# Designing a minibinder against a Methylobacterium DUF4926 domain-containing protein

The target is a DUF4926 domain-containing protein from Methylobacterium: MSYDLVRQTHPGAPAVVGARVRHTPTGRLGRVAPAVPGLGALLRVRFEGEVLPCRVDPDSLVFETAALVTLPERRP

The starting binder: MNKKKITAEMFKELKETHLQEAESIDPEDRKGFKEYYQDVVKIIEKKIKEYDGDEEAIEAFKKFKKLVESIIKKL

Backbone model:
Amino acid sequence: MSYDLVRQTHPGAPAVVGARVRHTPTGRLGRVAPAVPGLGALLRVRFEGEVLPCRVDPDSLVFETAALVTLPERRP
Amino acid sequence: MNKKKITAEMFKELKETHLQEAESIDPEDRKGFKEYYQDVVKIIEKKIKEYDGDEEAIEAFKKFKKLVESIIKKL
């Protein structure tokens, strides 16, 4: 089982298990959880302090890659 | 208001969810799955401390921790 549909519908989202994410509406940090059947175009995210992941719209997430977590010293 | 109660039904869901996840482990993404489950172990350890004095909840979290550790060993 994989996030192929999410990657198809949200090609800028590195929907990879273990990827660090931030939920934009709440500012909460989490990690992308493994996919399960029936997700459609949603991601499962385990937020800090939670034992269960929850289903989250990829549009509500910012993926914290090295570029997103690093201070903005990179030239635009 | 009411203190959150950890139930047997909740722990059944925790175990079933993580067993289902483990069936979908992608060998090419083994590192990501390992990091993910290592974080789960850390979260469980914090929960055990938070539920100090609640022996039923602690025992359930310990069983869940062992399940997650067994998943990590297979990675």
């Amino acid at each position: 089982m994989s996030y192929d549909l999410v990657r198809q519908t949200h090609p800028g989202a590195p929907a990879v298990v273990g990827a660090r994410v931030r939920h934009t509406p709440t500012g909460r940090l989490g990690r992308v959880a493994p996919a399960v059947p029936g997700l459609g175009a949603l991601l499962r995210v385990r937020f800090e302090g939670e034992v269960l992941p929850c289903r989250v719209d990829p549009d509500s997430l910012v993926f914290e890659t090295a570029a997103l977590v690093t201070l903005p010293e990179r030239r635009p | 208001m009411n203190k959150k109660k950890i139930t047997a039904e909740m722990f059944k869901e925790l175990k079933e969810t993580h067993l289902q996840e483990a069936e979908s482990i992608d060998p090419e993404d083994r590192k990501g799955f390992k990091e993910y489950y290592q974080d789960v172990v850390k979260i469980i350890e914090k929960k055990i401390k938070e539920y100090d004095g609640d022996e039923e909840a602690i025992e359930a979290f310990k069983k869940f921790k062992k399940l997650v550790e067994s998943i990590i060993k297979k990675l």

Every structure and binding outcome here is computed, not measured.

## E13M/Y36T

Does E13M/Y36T undermine the predicted binding of our template, the starting design? Yes, severely. Binder Tyr36 lies against target Val32, Ala33, Pro34 and Arg46, and binder Glu13 against target Leu52. The mutant cannot be placed reliably, perhaps because threonine cannot replace a broad ring.

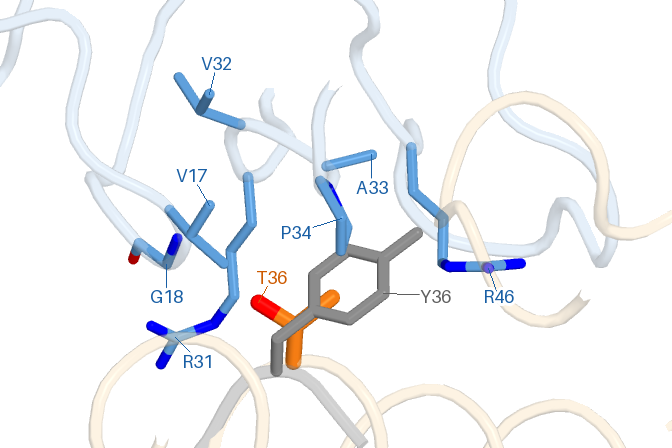
Y36T overlaid on the template's pose near target Val32, Pro34 and Arg46, with the old side chain gray, the new orange and target residues blue. These views use one predicted model apiece and draw its polar contacts as dashes; some don't hold up in repeat predictions, and the text doesn't count them.

## D29V/F64M

Is D29V/F64M enhancing, neutral or detrimental for predicted affinity? Neutral. Binder Asp29 and Phe64 only graze target Val16 and Val51, respectively, and neither replacement holds a contact. The binder shifts, but we keep the template.

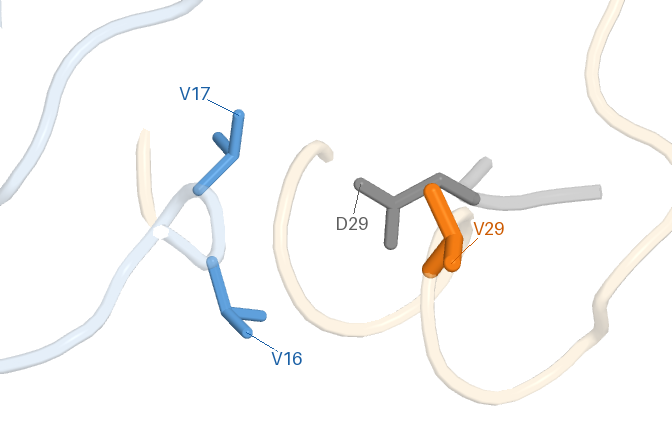
D29V beside target Val16 and Val17.

## F33L/K47Q

What should we expect from F33L/K47Q? Probably diminished binding. Binder Phe33 covers target Val17 and Pro34, while binder Lys47 meets target Val51 and hydrogen-bonds to the Gly49 backbone. The mutant's placement is too uncertain to show what survives.

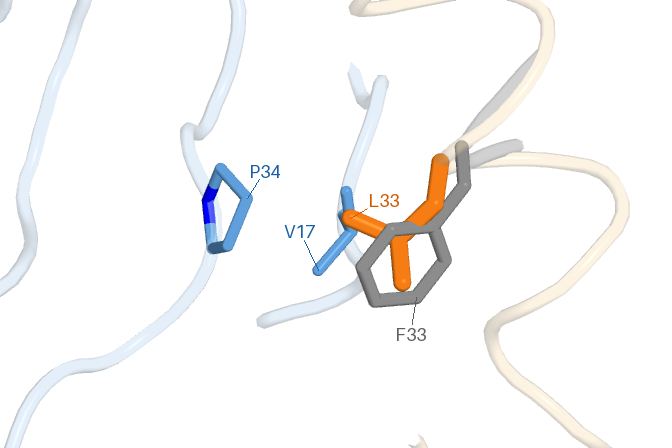
F33L beside target Val17 and Pro34.

## H18I/S24G

Does H18I/S24G weaken modelled binding? No, it keeps pace, and the template stays. Binder position 18 loses a faint touch on target Val51, while Gly24 trades serine's packing against target Met1 for a hydrogen bond between backbones.

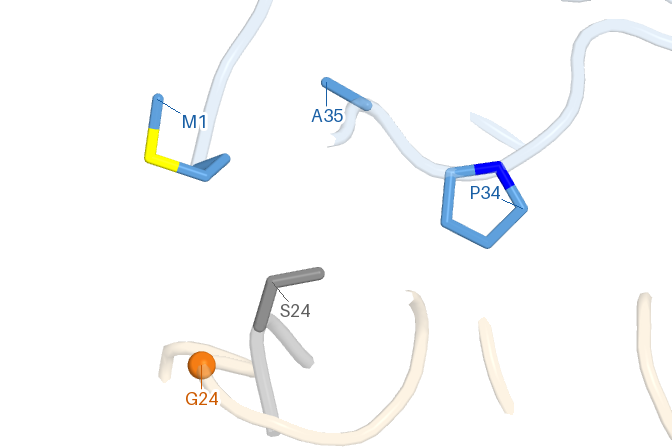
S24G near target Met1, Pro34 and Ala35.

## L19R/I71V

How would you classify the effect of L19R/I71V on predicted affinity? Enhancing, so this becomes the template. Neither position steadily touches the target, before or after. Binder Ser24 gains a hydrogen bond to the target's Ala35 backbone, but the contacts offer no direct explanation.

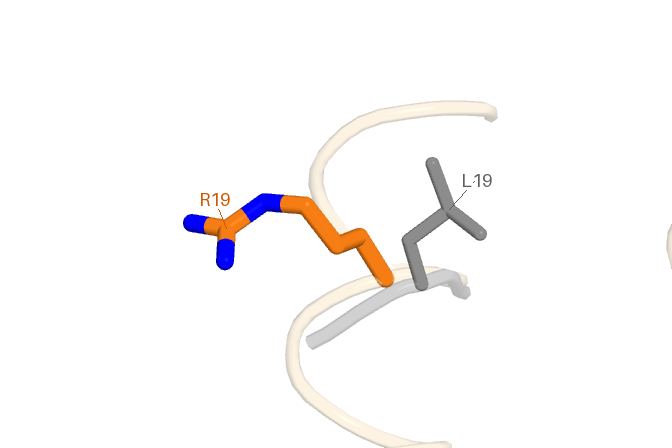
L19R, with no target residue close enough to draw.

## L14A/V40L

What is the expected outcome of L14A/V40L? Probably improved binding, and both swaps carry forward. Binder position 14 releases target Val51 and Leu52, while Leu40 keeps valine's contact with target Arg46 and reaches Val51. The pose shifts, and binder Glu13 forms a salt bridge with target Arg44. Shrinking one side chain while lengthening another may reseat the helices.

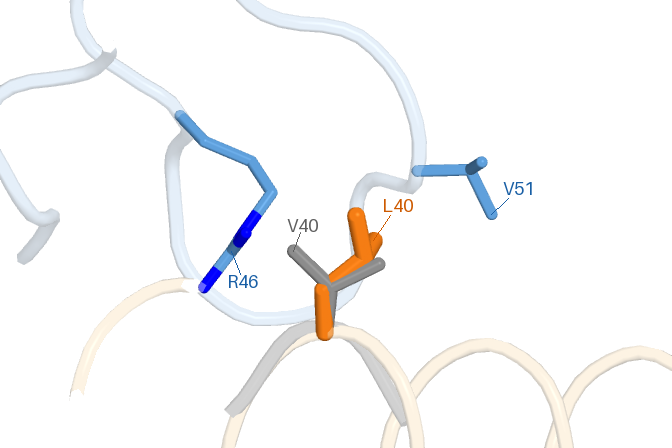
V40L beside target Arg46 and Val51.

## I6Q/I44T

Does I6Q/I44T erode the template's predicted binding? No, it holds level, and is not adopted. Binder positions 6 and 44 still only skim target Leu52 and Val51, respectively, which may be why polar replacements are tolerated.

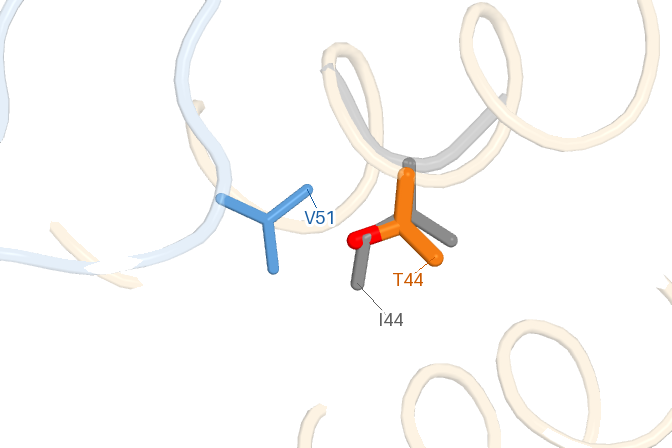
I44T beside target Val51.

## D39F/I43D

Is D39F/I43D enhancing, neutral or detrimental for computed affinity? Detrimental. Binder Phe39 replaces salt bridges to target Arg31 and Arg46 with packing. Binder Asp43 leaves target Arg46 and Val51 for Glu48 and the Gly49 backbone, and the pose shifts. Lost charge pairing and neighbouring acids could both contribute.

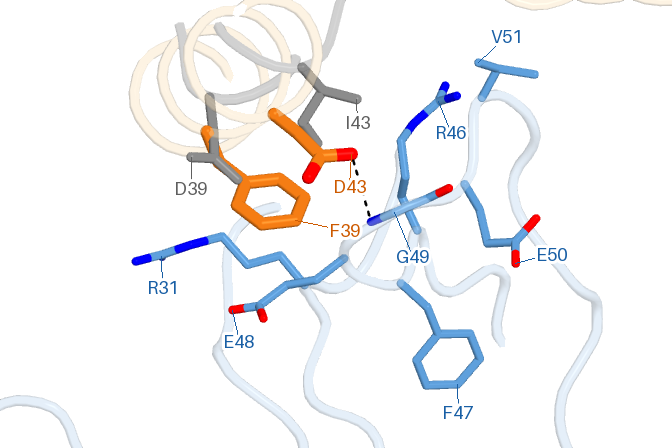
D39F/I43D near target Arg31, Arg46, Glu48, Gly49 and Val51.

## S24G/I43T

What is the prediction for S24G/I43T? Probably improved binding, giving us a new template. Binder Thr43 hydrogen-bonds to target Arg46, where isoleucine only packs, and rests against Gly49, Glu50 and Val51. Its hydroxyl and methyl seem suited to this mixed surface. Binder position 24 has no lasting contact either way, though glycine could contribute indirectly.

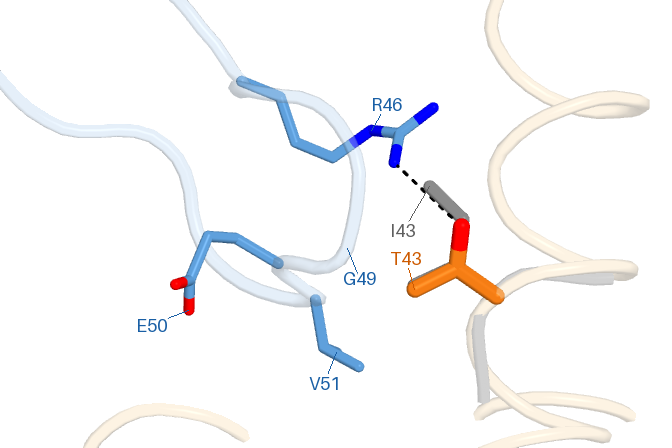
I43T among target Arg46, Gly49, Glu50 and Val51.

## E35N/F64L

Does E35N/F64L undermine predicted binding? Yes. Binder Phe64 by now rests on target Val51, which leucine hardly reaches, while binder position 35 stays marginal to target Arg31. The salt bridge from binder Glu13 to target Arg44 also disappears. The ring may matter more now that it engages the target.

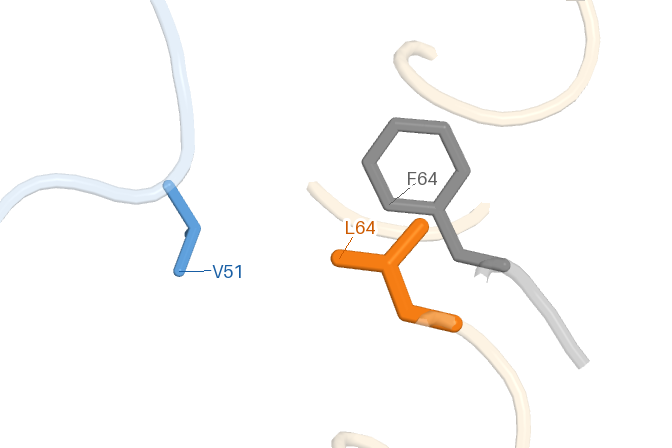
F64L beside target Val51.

## I6A/L40Q

How should we classify I6A/L40Q for modelled affinity? Detrimental. Binder Ala6 loses isoleucine's contact with target Leu52. Binder Gln40 still meets target Arg46, but hydrogen-bonds to the Val51 backbone instead of packing there. Lost hydrophobic contact at either site could be responsible.

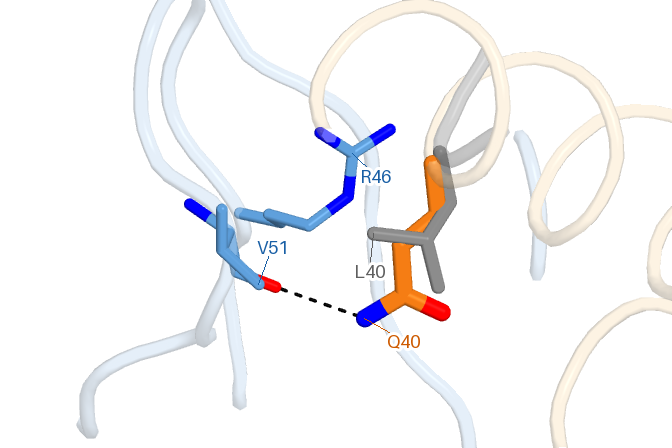
L40Q beside target Arg46 and Val51.

## F33L/K47A

What should we expect of F33L/K47A? Probably weaker binding. Binder Leu33 keeps target Val17 but loses Pro34, and binder Ala47 scarcely reaches target Val51, where lysine packs. Both swaps shrink a contact, so we cannot divide the blame.

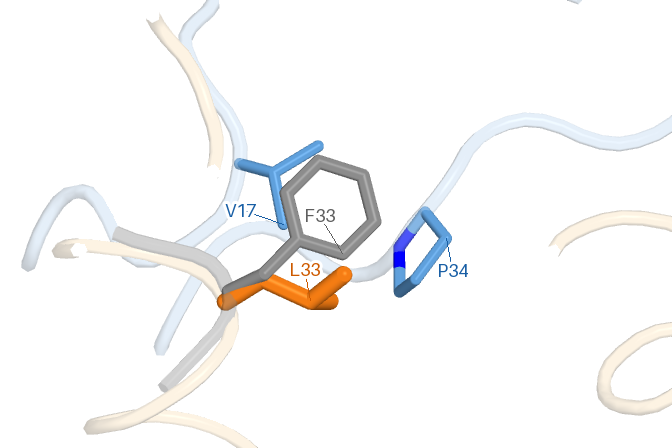
F33L near target Val17 and Pro34.

## E16R/E35R

Does E16R/E35R set predicted binding back? No, it keeps pace without replacing the template. Binder Arg16 retains contact with target Val36, and binder Arg35 packs on target Arg31, which glutamate only brushes. The new charges sit near target Arg44 and Arg31, yet any repulsion seems small or offset.

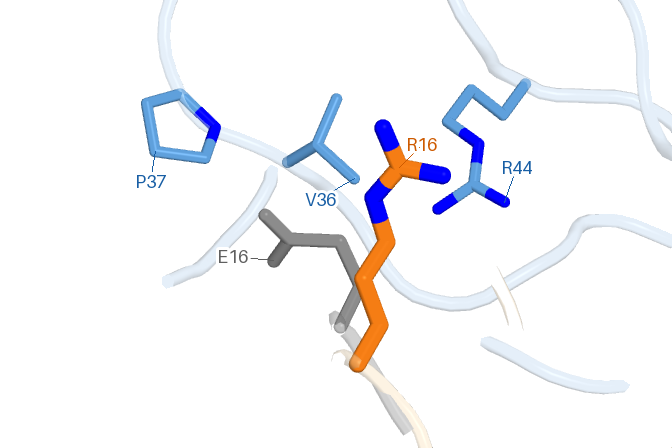
E16R near target Val36, Pro37 and Arg44.

## F33Y/F64Y

Is F33Y/F64Y enhancing, neutral or detrimental for predicted affinity? Neutral, so the template stands. Binder Tyr33 still covers target Val17 and Pro34, and binder Tyr64 still meets target Val51. Keeping the rings apparently preserves the fit.

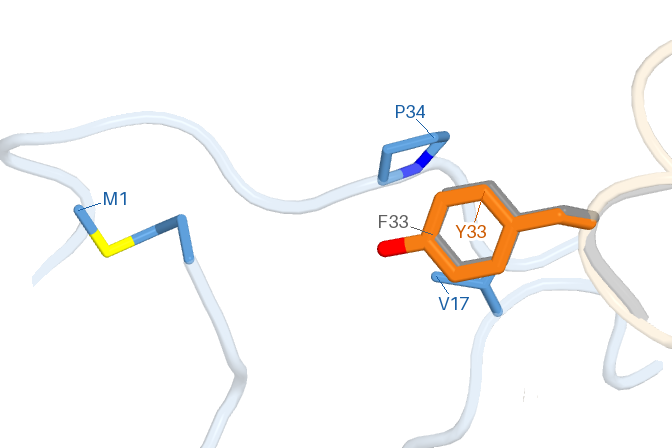
F33Y near target Met1, Val17 and Pro34.

## E13K/F33W

What is the expected outcome of E13K/F33W? Probably much weaker binding. Binder Trp33 retains target Val17 and Pro34, but binder Lys13 loses glutamate's salt bridge to target Arg44 and its packing on Leu52 and Pro53. Charge reversal is a plausible cause, although tryptophan's bulk is not tested separately.

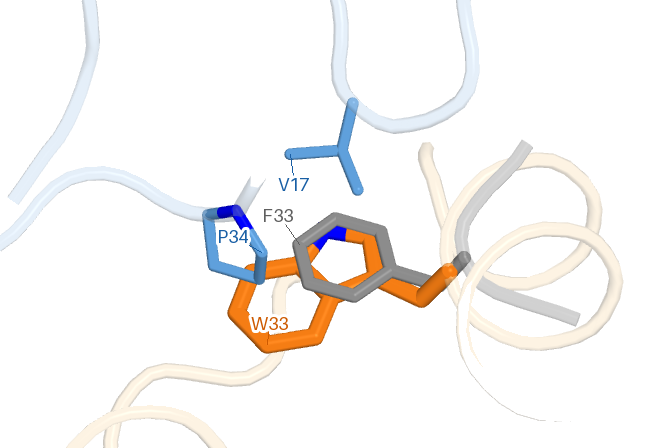
F33W beside target Val17 and Pro34.

## Y36R/L40E

Does Y36R/L40E undercut modelled binding? Yes, heavily, and the mutant finds no dependable pose. In the template, binder Tyr36 spans target Val17, Val32, Ala33, Pro34 and Arg46, while binder Leu40 covers target Arg46 and Val51. Charges probably suit this largely nonpolar surface poorly.

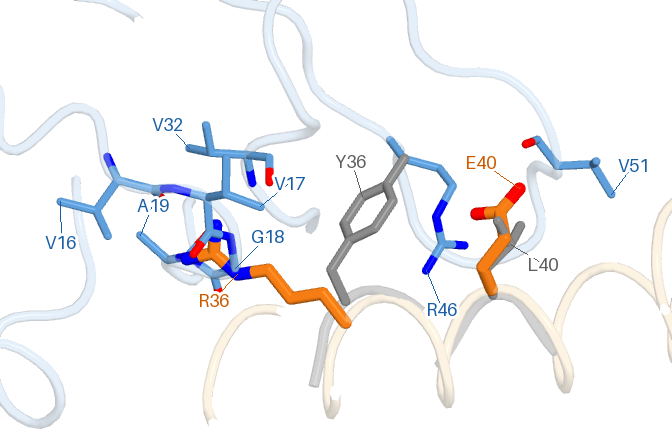
Y36R/L40E overlaid on the template's pose near target Val17, Val32, Arg46 and Val51.

## L40Q/K74N

How would you class L40Q/K74N for computed affinity? Detrimental. Binder position 74 makes no stable contact in either form. Binder Gln40 again trades packing on target Val51 for a backbone hydrogen bond, and binder Glu13 loses target Arg44. The repetition suggests that position 40 prefers a hydrophobic side chain.

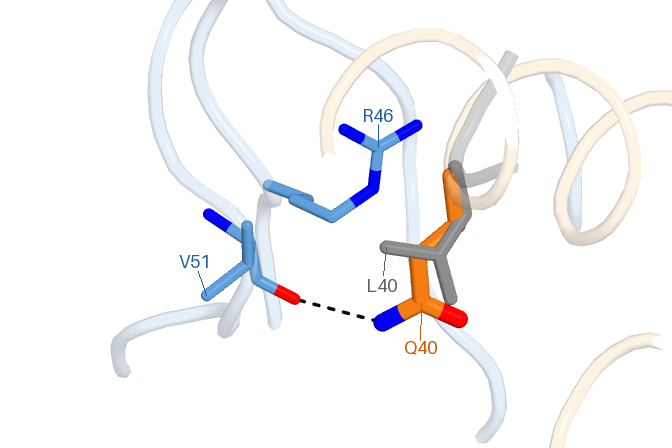
L40Q near target Arg46 and Val51.

## K3R/Q20I

What is predicted for K3R/Q20I? Probably improved binding, and we keep both swaps. Binder Gln20 only brushes target Met1, Pro34 and Ala35, whereas isoleucine settles on Pro34. Covering proline's nonpolar ring may help; binder position 3 holds no contact either way, though an indirect effect remains possible.

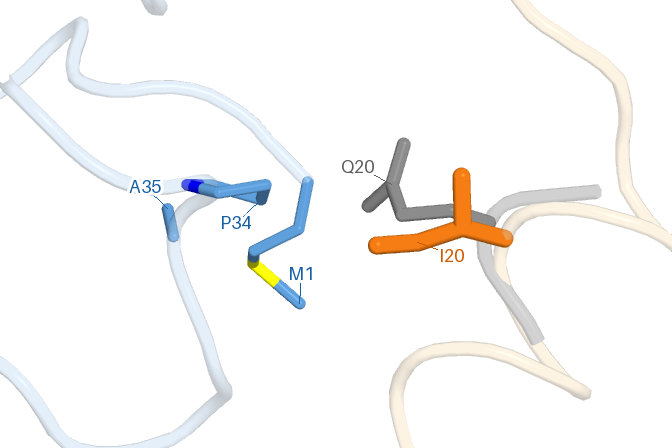
Q20I near target Met1, Pro34 and Ala35.

## What the target wants

The best design carries K3R/L14A/L19R/Q20I/S24G/V40L/I43T/I71V, has a confidently modelled interface, and is predicted to bind far better than the start: MNRKKITAEMFKEAKETHRIEAEGIDPEDRKGFKEYYQDLVKTIEKKIKEYDGDEEAIEAFKKFKKLVESVIKKL

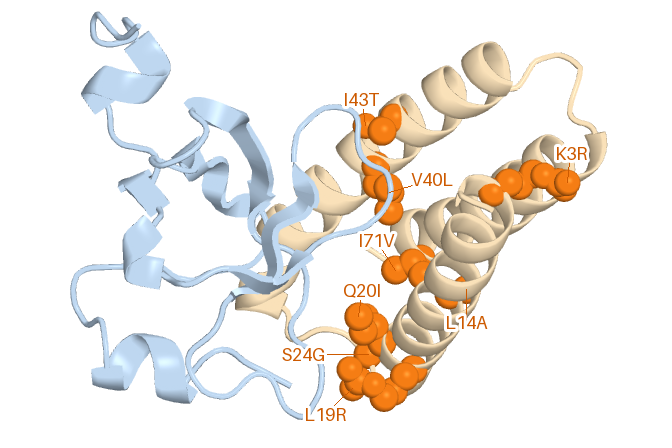
The final complex, with the target pale blue, the binder pale orange and changed side chains as orange spheres.

Because swaps come in pairs, single-position preferences remain inferences. Around the target's Pro34, the predictions favor binder Tyr36, Ile20, and phenylalanine or tyrosine at 33. Around the target's Val51, they favor binder Leu40, Lys47 and an aromatic ring at 64. Polar partners complete the interface: binder Glu13 for target Arg44, and binder Asp39 and Thr43 for target Arg46.

The predictions disfavor mutants that remove the binder's rings at 33 or 36, replace its acids at 13 or 39, or put glutamine or glutamate at 40.